# Varying a minibinder against the Nudix domain of adenine DNA glycosylase

Target, the Nudix hydrolase domain of Schizosaccharomyces pombe adenine DNA glycosylase: QREERALVVIFQKTDPSTKEKFFLIRKRPSAGLLAGLWDFPTIEFGQESWPKDMDAEFQKSIAQWISNDSRSLIKKYQSRGRYLHIFSHIRKTSHVFYAIASPDIVTNEDFFWISQSDLEHVGMCELGLKNYRAALEIKKRK

Starting minibinder, 63 residues: MERKRVEVEAEGIRYEAEVSSDVVEVLQARAYPSPAGYALLILKVRTRDGKRVAISKLVRKPQ

Structure prediction before any mutation:
Amino acid sequence: QREERALVVIFQKTDPSTKEKFFLIRKRPSAGLLAGLWDFPTIEFGQESWPKDMDAEFQKSIAQWISNDSRSLIKKYQSRGRYLHIFSHIRKTSHVFYAIASPDIVTNEDFFWISQSDLEHVGMCELGLKNYRAALEIKKRK
Amino acid sequence: MERKRVEVEAEGIRYEAEVSSDVVEVLQARAYPSPAGYALLILKVRTRDGKRVAISKLVRKPQ
């Protein structure tokens, strides 16, 4: 089994009038692991070592998802730690960030805000759902 | 908040979606297939205050 590493960001914004929460998603590339499924903004490191400064890596990565003019509308962010998800041939570790954005934030093309209610039914990959729960500190009860 | 239904067309398919009554115009619509007979609509809309916003809605695909 090979080990793979990624940085993942759960961006949340809230509609100020309805208080409805929205999360930023994108469709995974058409080839590779979980191809074509919905997931959250991600930087893939593959089999490379973790960057030494993950906060710096997060800051460097923002331009891939958020328009440069909207960077200041990311109100706060926090590392939520690292989470392992095992596929049959890959041990994948995600370093998860949780970020709060102003409702006026502008994203790059192919990144879309989905309501919390639609998120679990849109066809998110299971890796994405696990990272989402980690970011929000949701415990799954079974 | 009040809601209304709109019909939009994406790639030749007519969809129905529920949106805020503040939406006065649908400027663009895109659709992505989703499981279980759903599609994710991405709508660029104009609201009553003149703002352009993008919204997404999970809707049933028409037959």
């Amino acid at each position: 089994q090979r080990e793979e590493r990624a940085l993942v960001v759960i961006f949340q914004k809230t509609d100020p009038s309805t208080k409805e929460k929205f999360f930023l998603i994108r469709k995974r590339p058409s080839a590779g692991l979980l191809a074509g499924l919905w997931d959250f903004p991600t930087i893939e490191f593959g089999q490379e070592s973790w960057p030494k400064d993950m906060d710096a890596e997060f800051q460097k990565s923002i331009a891939q998802w958020i328009s440069n003019d909207s960077r200041s509308l990311i109100k706060k962010y926090q590392s939520r730690g690292r989470y392992l998800h095992i596929f049959s041939h890959i041990r994948k570790t995600s370093h998860v960030f949780y970020a709060i954005a102003s409702p006026d934030i502008v994203t790059n093309e192919d990144f879309f805000w989905i309501s919390q209610s639609d998120l679990e039914h849109v066809g998110m990959c299971e890796l994405g759902l696990k990272n989402y729960r980690a970011a929000l500190e949701i415990k799954k009860r079974k | 908040m009040e809601r209304k239904r709109v019909e939009v067309e994406a790639e030749g398919i007519r969809y129905e979606a529920e949106v805020s009554s503040d939406v006065v115009e649908v400027l663009q619509a895109r659709a992505y297939p989703s499981p279980a007979g759903y599609a994710l609509l991405i709508l660029k809309v104009r609201t009553r205050d003149g703002k352009r916003v993008a919204i997404s809605k999970l809707v049933r695909k028409p037959q």

The site combined the target's aromatic Trp38 and Phe112, the backbone of its strand at Trp113, and a helical patch formed by Asp118, His121 and Val122. The binder met it with its third, fourth and fifth strands. Every structure and binding effect described here is a model's prediction, presumably a sensible one, and none was measured. Mutations were always in the binder, and each variant was built on and compared with the current lead, initially the starting design.

## 1. Pro35Thr + Ile42Met

Binder Pro35, in strand 3, rested against target Gly123, and binder Ile42, in strand 4, against target Phe112. Changing both was predicted to be very damaging. The variant could not be placed reliably on the target, and either mutation might have disturbed the packing.

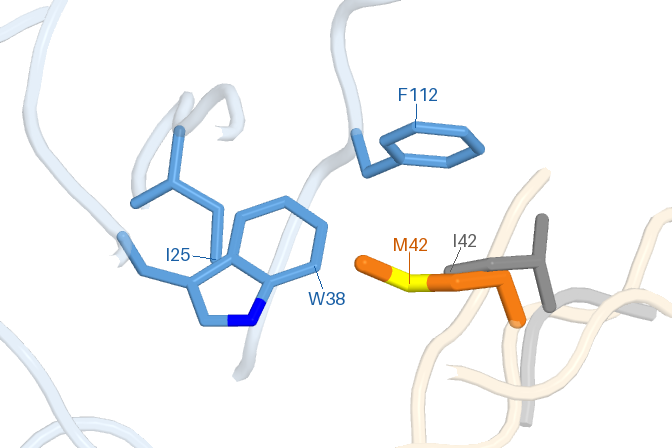
Ile42Met near target Ile25, Trp38 and Phe112, with the old side chain gray, the new one orange and target residues blue. Dashes in these pictures mark polar contacts in a single prediction; only those that persist from model to model count as bonds in the text.

## 2. Ser34Met + Ile42Phe

Binder Ser34 hydrogen-bonded to the backbone of target Val122, while Ile42 touched target Phe112. This variant was expected to be a much weaker binder, and no convincing complex emerged. Methionine lacks serine's hydroxyl, but its effect could not be separated from that of the phenylalanine.

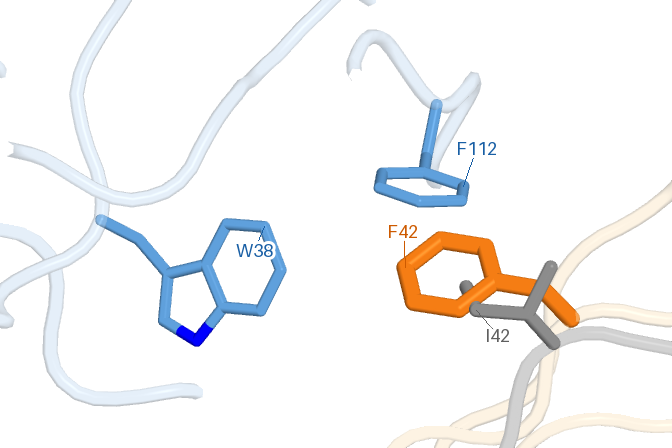
Ile42Phe beside target Trp38 and Phe112.

## 3. Pro33Ile + Ser34Met

Binder Pro33 only grazed target Lys27 and Trp38, next to the Ser34 bond with target Val122. The result was a far poorer predicted binder, with no dependable placement. Replacing two compact neighbours with larger side chains may have distorted this part of strand 3.

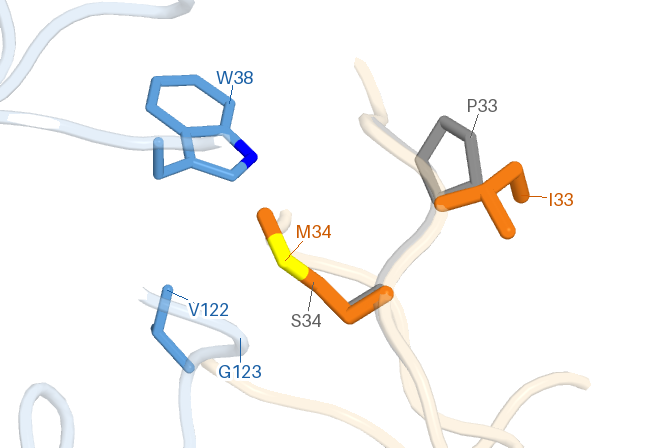
Ser34Met and Pro33Ile with target Trp38, Val122 and Gly123.

## 4. Arg30His + Ser56Ile

Binder Arg30 formed a salt bridge with target Asp110, and Ser56, in strand 5, hydrogen-bonded to the backbone of target Trp113. The pair was predicted to be severely damaging, leaving the binding mode uncertain. Mostly neutral histidine is a poor substitute in a salt bridge, and isoleucine may have crowded the target strand.

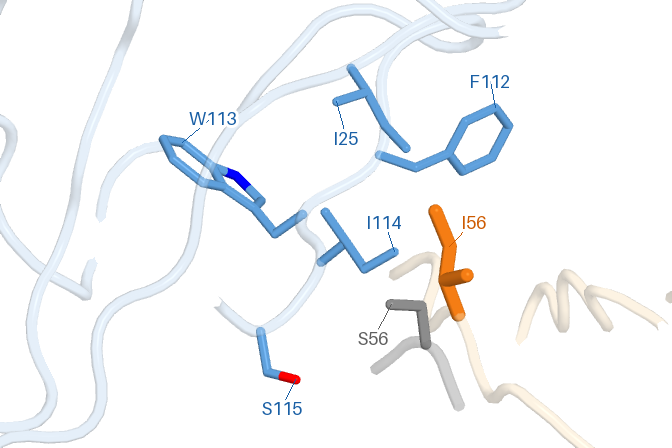
Ser56Ile among target Ile25, Phe112, Trp113, Ile114 and Ser115.

## 5. Tyr32Lys + Ser34Phe

Binder Tyr32 lay against target Trp38 and Phe112, and Ser34 bonded to target Val122. Much weaker binding was expected of this variant, which found no trustworthy position. Losing the aromatic ring at 32, adding one at 34, or both could have been responsible.

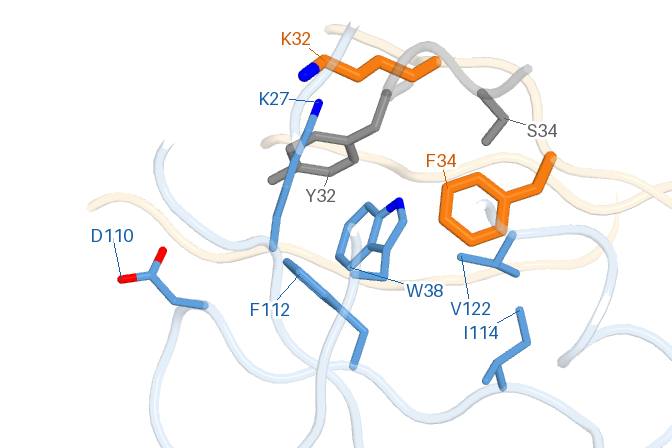
Tyr32Lys and Ser34Phe with target Lys27, Trp38, Phe112 and Val122.

## 6. Tyr32Ser + Ile42Val

Binder Tyr32 and Ile42 both contacted target Phe112, with the tyrosine also reaching target Trp38. Shrinking them gave a far poorer predicted binder. The complex was too uncertain to interpret, though smaller side chains would plausibly cover less of the aromatic patch.

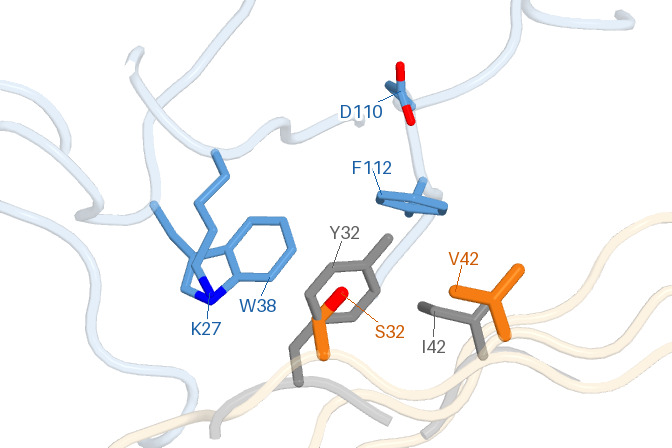
Tyr32Ser and Ile42Val facing target Lys27, Trp38, Asp110 and Phe112.

## 7. Tyr32Phe + Leu58Lys

Binder Tyr32 met the aromatic patch, while Leu58 nestled against target Asp118, His121 and Val122, its backbone hydrogen-bonding to that aspartate. These mutations were predicted to be damaging, though less so than the preceding ones. No reliable arrangement was found. Phenylalanine kept the ring but lost the hydroxyl, and lysine probably fitted poorly on a partly nonpolar surface.

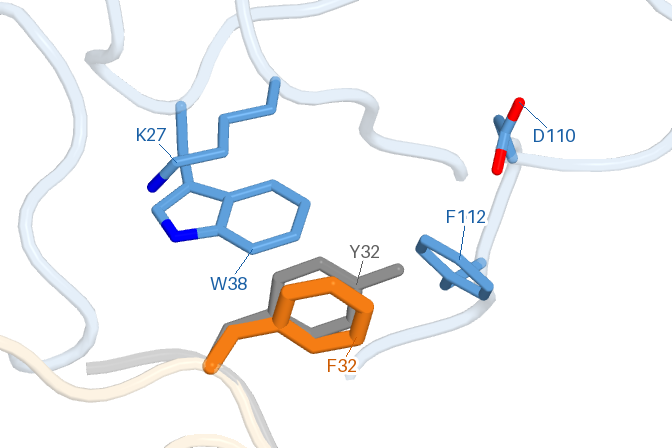
Tyr32Phe, overlaid on the earlier design's pose, near target Lys27, Trp38, Asp110 and Phe112.

## 8. Tyr32Gly + Ile42Met

Together, binder Tyr32 and Ile42 covered target Trp38 and Phe112. The variant was expected to be a far weaker binder, and its position remained unresolved. Glycine removed the side chain altogether and may also have loosened the strand.

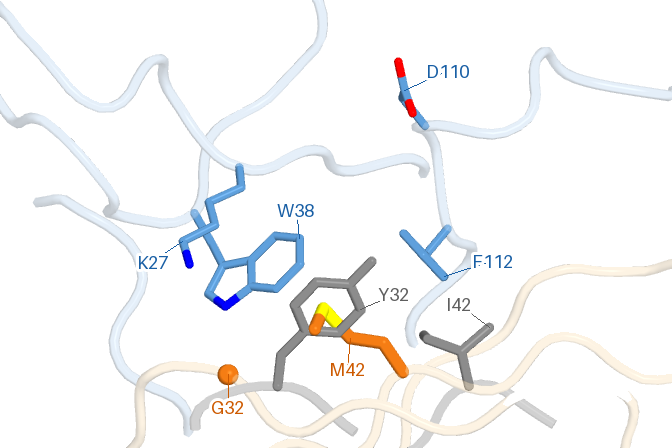
Tyr32Gly and Ile42Met opposite target Lys27, Trp38, Asp110 and Phe112.

## 9. Arg30His + Ile42Met

Binder Arg30 paired with target Asp110, and Ile42 leaned on target Phe112. Replacing them was predicted to be highly damaging, so the starting design remained the current lead. There was no credible complex to explain why. Both mutations had appeared in other poor variants, but never alone.

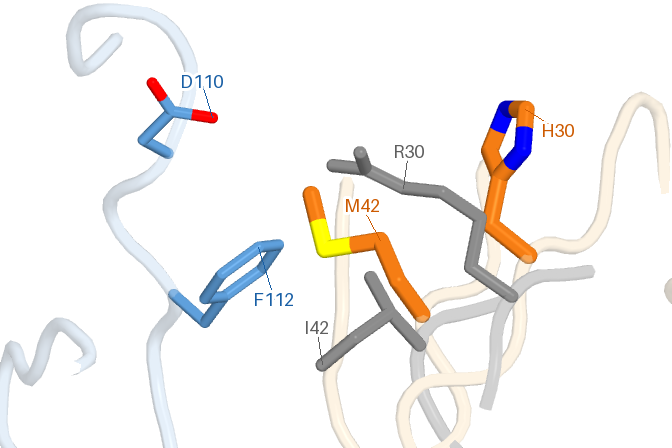
Ile42Met and Arg30His with target Asp110 and Phe112.

## 10. Ala54Asn + Ser56Ala

In binder strand 5, Ala54 had no consistent target contact, and Ser56 hydrogen-bonded to the backbone of target Trp113. The combination was predicted to be strongly advantageous, and both mutations were carried forward in the current lead.

The Asn54 side chain hydrogen-bonded to the backbone of target Asn108, Glu109 and Phe111 and lay against target Phe112. Both Asn54 and Ala56 made backbone-to-backbone hydrogen bonds with target Trp113, and Ala56 touched target Ile114. A small residue at 56 probably let the strands pair closely while the asparagine amide secured the adjoining target backbone, although neither was tested alone.

The binder also shifted. Its Arg3 gained a salt bridge with target Glu20, Ile42 reached target Trp38, Tyr32 exchanged target Phe112 for Lys27, and Arg30 lost its bridge to target Asp110.

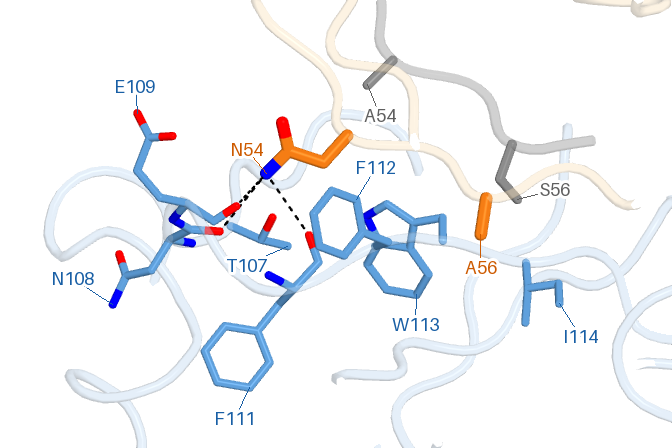
Ala54Asn and Ser56Ala along target residues Thr107 to Ile114.

## 11. Arg3Asn + Lys57His

Binder Arg3, in strand 1, and Lys57, in strand 5, formed salt bridges with target Glu20 and Asp118, respectively. This variant was a much poorer predicted binder. It sat differently on the target, and neither new residue held a steady contact, suggesting that one or both charge pairs had helped orient it.

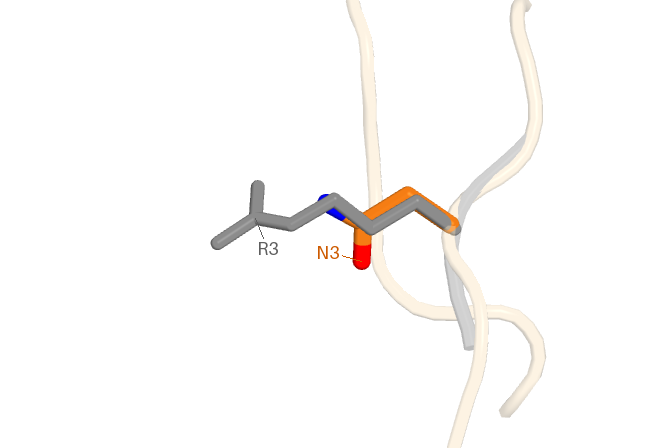
Arg3Asn, with the old binder overlaid on the new pose and no target residue near enough to draw.

## 12. Ile42His + Arg52Glu

Binder Ile42 sat against target Trp38 and Phe112, whereas Arg52 merely brushed target Val106. The mutations were predicted to be very damaging, and no clear binding mode emerged. Histidine may have been too polar for the aromatic patch, or the glutamate may have been repelled by the acidic target loop nearby.

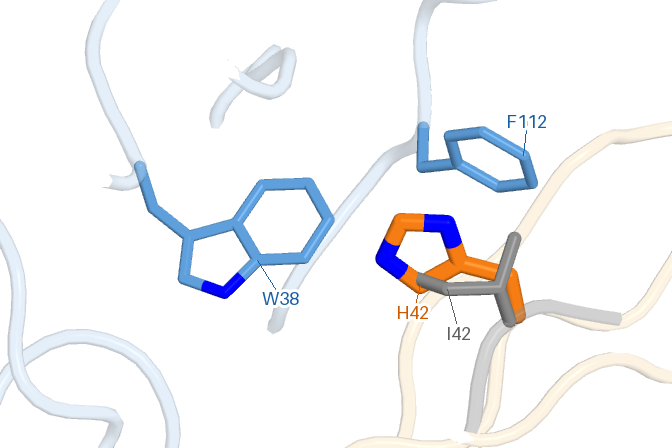
Ile42His next to target Trp38 and Phe112.

## 13. Arg30Gln + Ile42Phe

Binder Arg30 no longer had a steady partner, and Ile42 contacted target Trp38 and Phe112. This variant was expected to be a stronger binder and became the current lead, with both mutations retained.

Gln30 hydrogen-bonded to target Lys27, and Phe42 spread across target Ile25, Lys27 and Phe112. Binder Tyr32 moved from target Trp38 to Leu37, binder Leu40 also left target Trp38, and Ser34 lost its bond to target Val122. The broader ring and new hydrogen bond apparently outweighed those losses. Ile42Phe had also been part of variant 2, so either Ser34Met caused that setback or the ring needed the surroundings it had here.

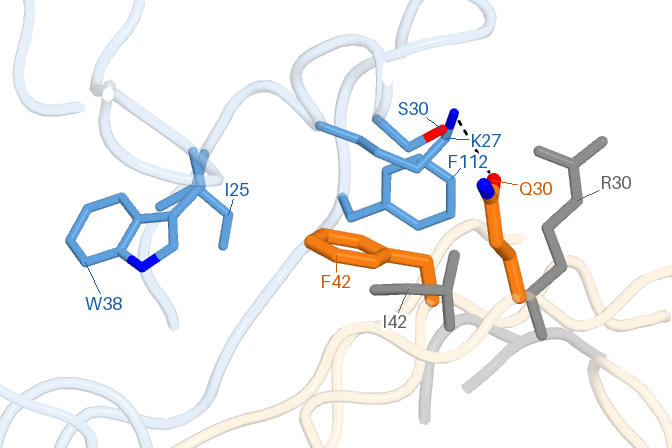
Ile42Phe and Arg30Gln with target Ile25, Lys27, Ser30, Trp38 and Phe112.

## 14. Phe42Ile + Ile55Val

Binder Phe42 covered target Ile25, Lys27 and Phe112, while Ile55 only skimmed target Phe112 and Trp113. A far poorer predicted binder resulted. Binder Ile42, Tyr32 and Leu40 returned to target Trp38, Gln30 lost target Lys27, and Tyr32 left target Leu37. Val55 stayed as marginal as isoleucine had been, which points to the missing ring as the likelier cause without proving it.

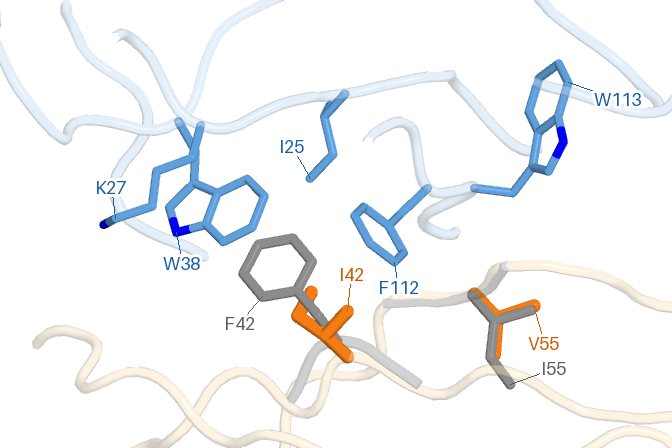
Phe42Ile and Ile55Val near target Ile25, Lys27, Trp38, Phe112 and Trp113.

## 15. Ile55Trp + Lys57Arg

Binder Ile55 made little contact with target Phe112 and Trp113, and Lys57 paired with target Asp118. Enlarging both was predicted to be severely damaging.

Trp55 reached target Phe22 and Trp113, and Arg57 kept the salt bridge, so the local contacts did not explain the result. The cost may have arisen elsewhere: binder Gln30 and Phe42 lost target Lys27, Tyr32 lost target Leu37, and both Tyr32 and Phe42 settled on target Trp38.

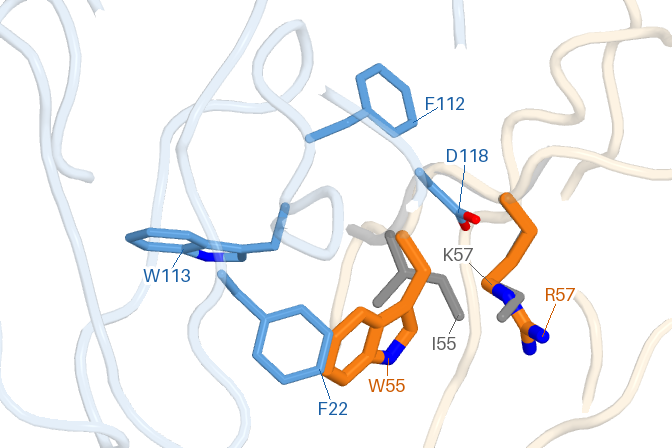
Ile55Trp and Lys57Arg beside target Phe22, Phe112, Trp113 and Asp118.

## 16. Lys51Tyr + Ala56Leu

Binder Lys51 formed a salt bridge with target Asp104, and Ala56 paired with the backbone of target Trp113 while touching target Ile114. The variant was expected to be a much weaker binder.

Tyr51 rested on target Asp104 and Val106 without the charge pairing. Leu56 kept alanine's contacts and added target Ile25, Trp38 and Phe112, but the binder shifted. Its Gln30 and Tyr32 lost target Lys27, and Tyr32 also left target Leu37. Binder Arg3 and Ser20 gained contacts with target Thr18 and Asp15, respectively, but binder Asp22 came close to that same negative aspartate. Leucine's bulk may have displaced the binder, and the lost salt bridge may also have mattered.

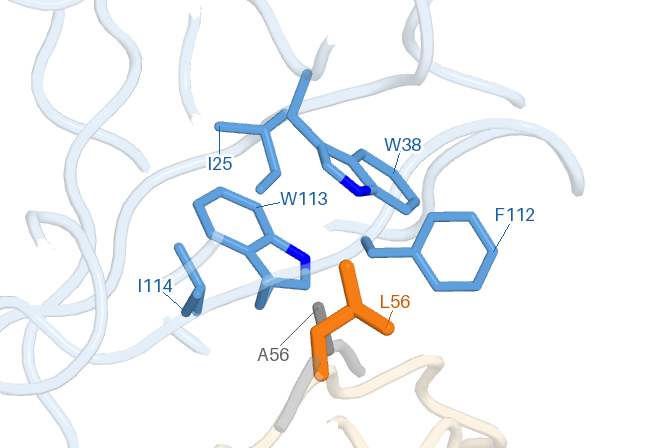
Ala56Leu among target Ile25, Trp38, Phe112, Trp113 and Ile114.

## The final design and what the target wants

The best design was variant 13, a far better predicted binder than the start, with a confidently modelled interface. It carried Arg30Gln + Ile42Phe + Ala54Asn + Ser56Ala.

Final sequence: MERKRVEVEAEGIRYEAEVSSDVVEVLQAQAYPSPAGYALLFLKVRTRDGKRVNIAKLVRKPQ

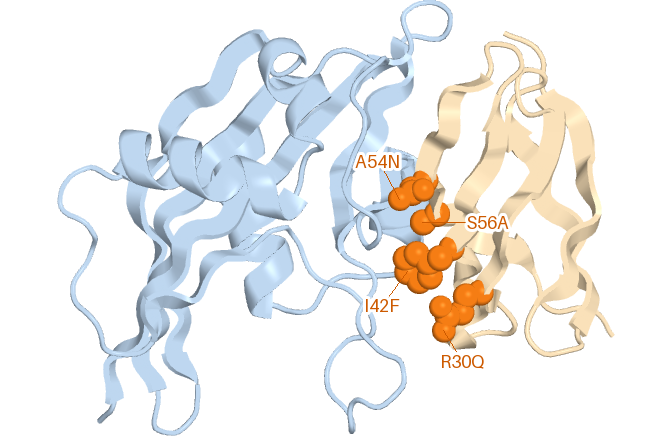
The whole final complex, with the target pale blue, the binder pale orange and side chains differing from the start as orange spheres.

The predictions favor a binder strand paired with the target backbone at Trp113, with asparagine at binder position 54 supplying further hydrogen bonds and a small alanine at 56. Beside that strand, they favor aromatic side chains at binder positions 32 and 42, together covering target Ile25, Lys27, Leu37 and Phe112, and a neutral hydrogen-bonding glutamine at 30. Nonpolar Leu58 of the binder covers the helical patch. Around the edge, positive binder residues Arg3, Lys44, Lys51 and Lys57 match target Glu20, Glu109, Asp104 and Asp118, respectively.

The predictions disfavored variants that removed the ring at binder position 32, enlarged 34, 55 or 56, put a charge at 58, or gave up those edge salt bridges. Extra contact with target Trp38 at the expense of target Lys27 repeatedly accompanied poorer predicted binding. Because mutations always came in pairs, these preferences for individual positions remain inferences.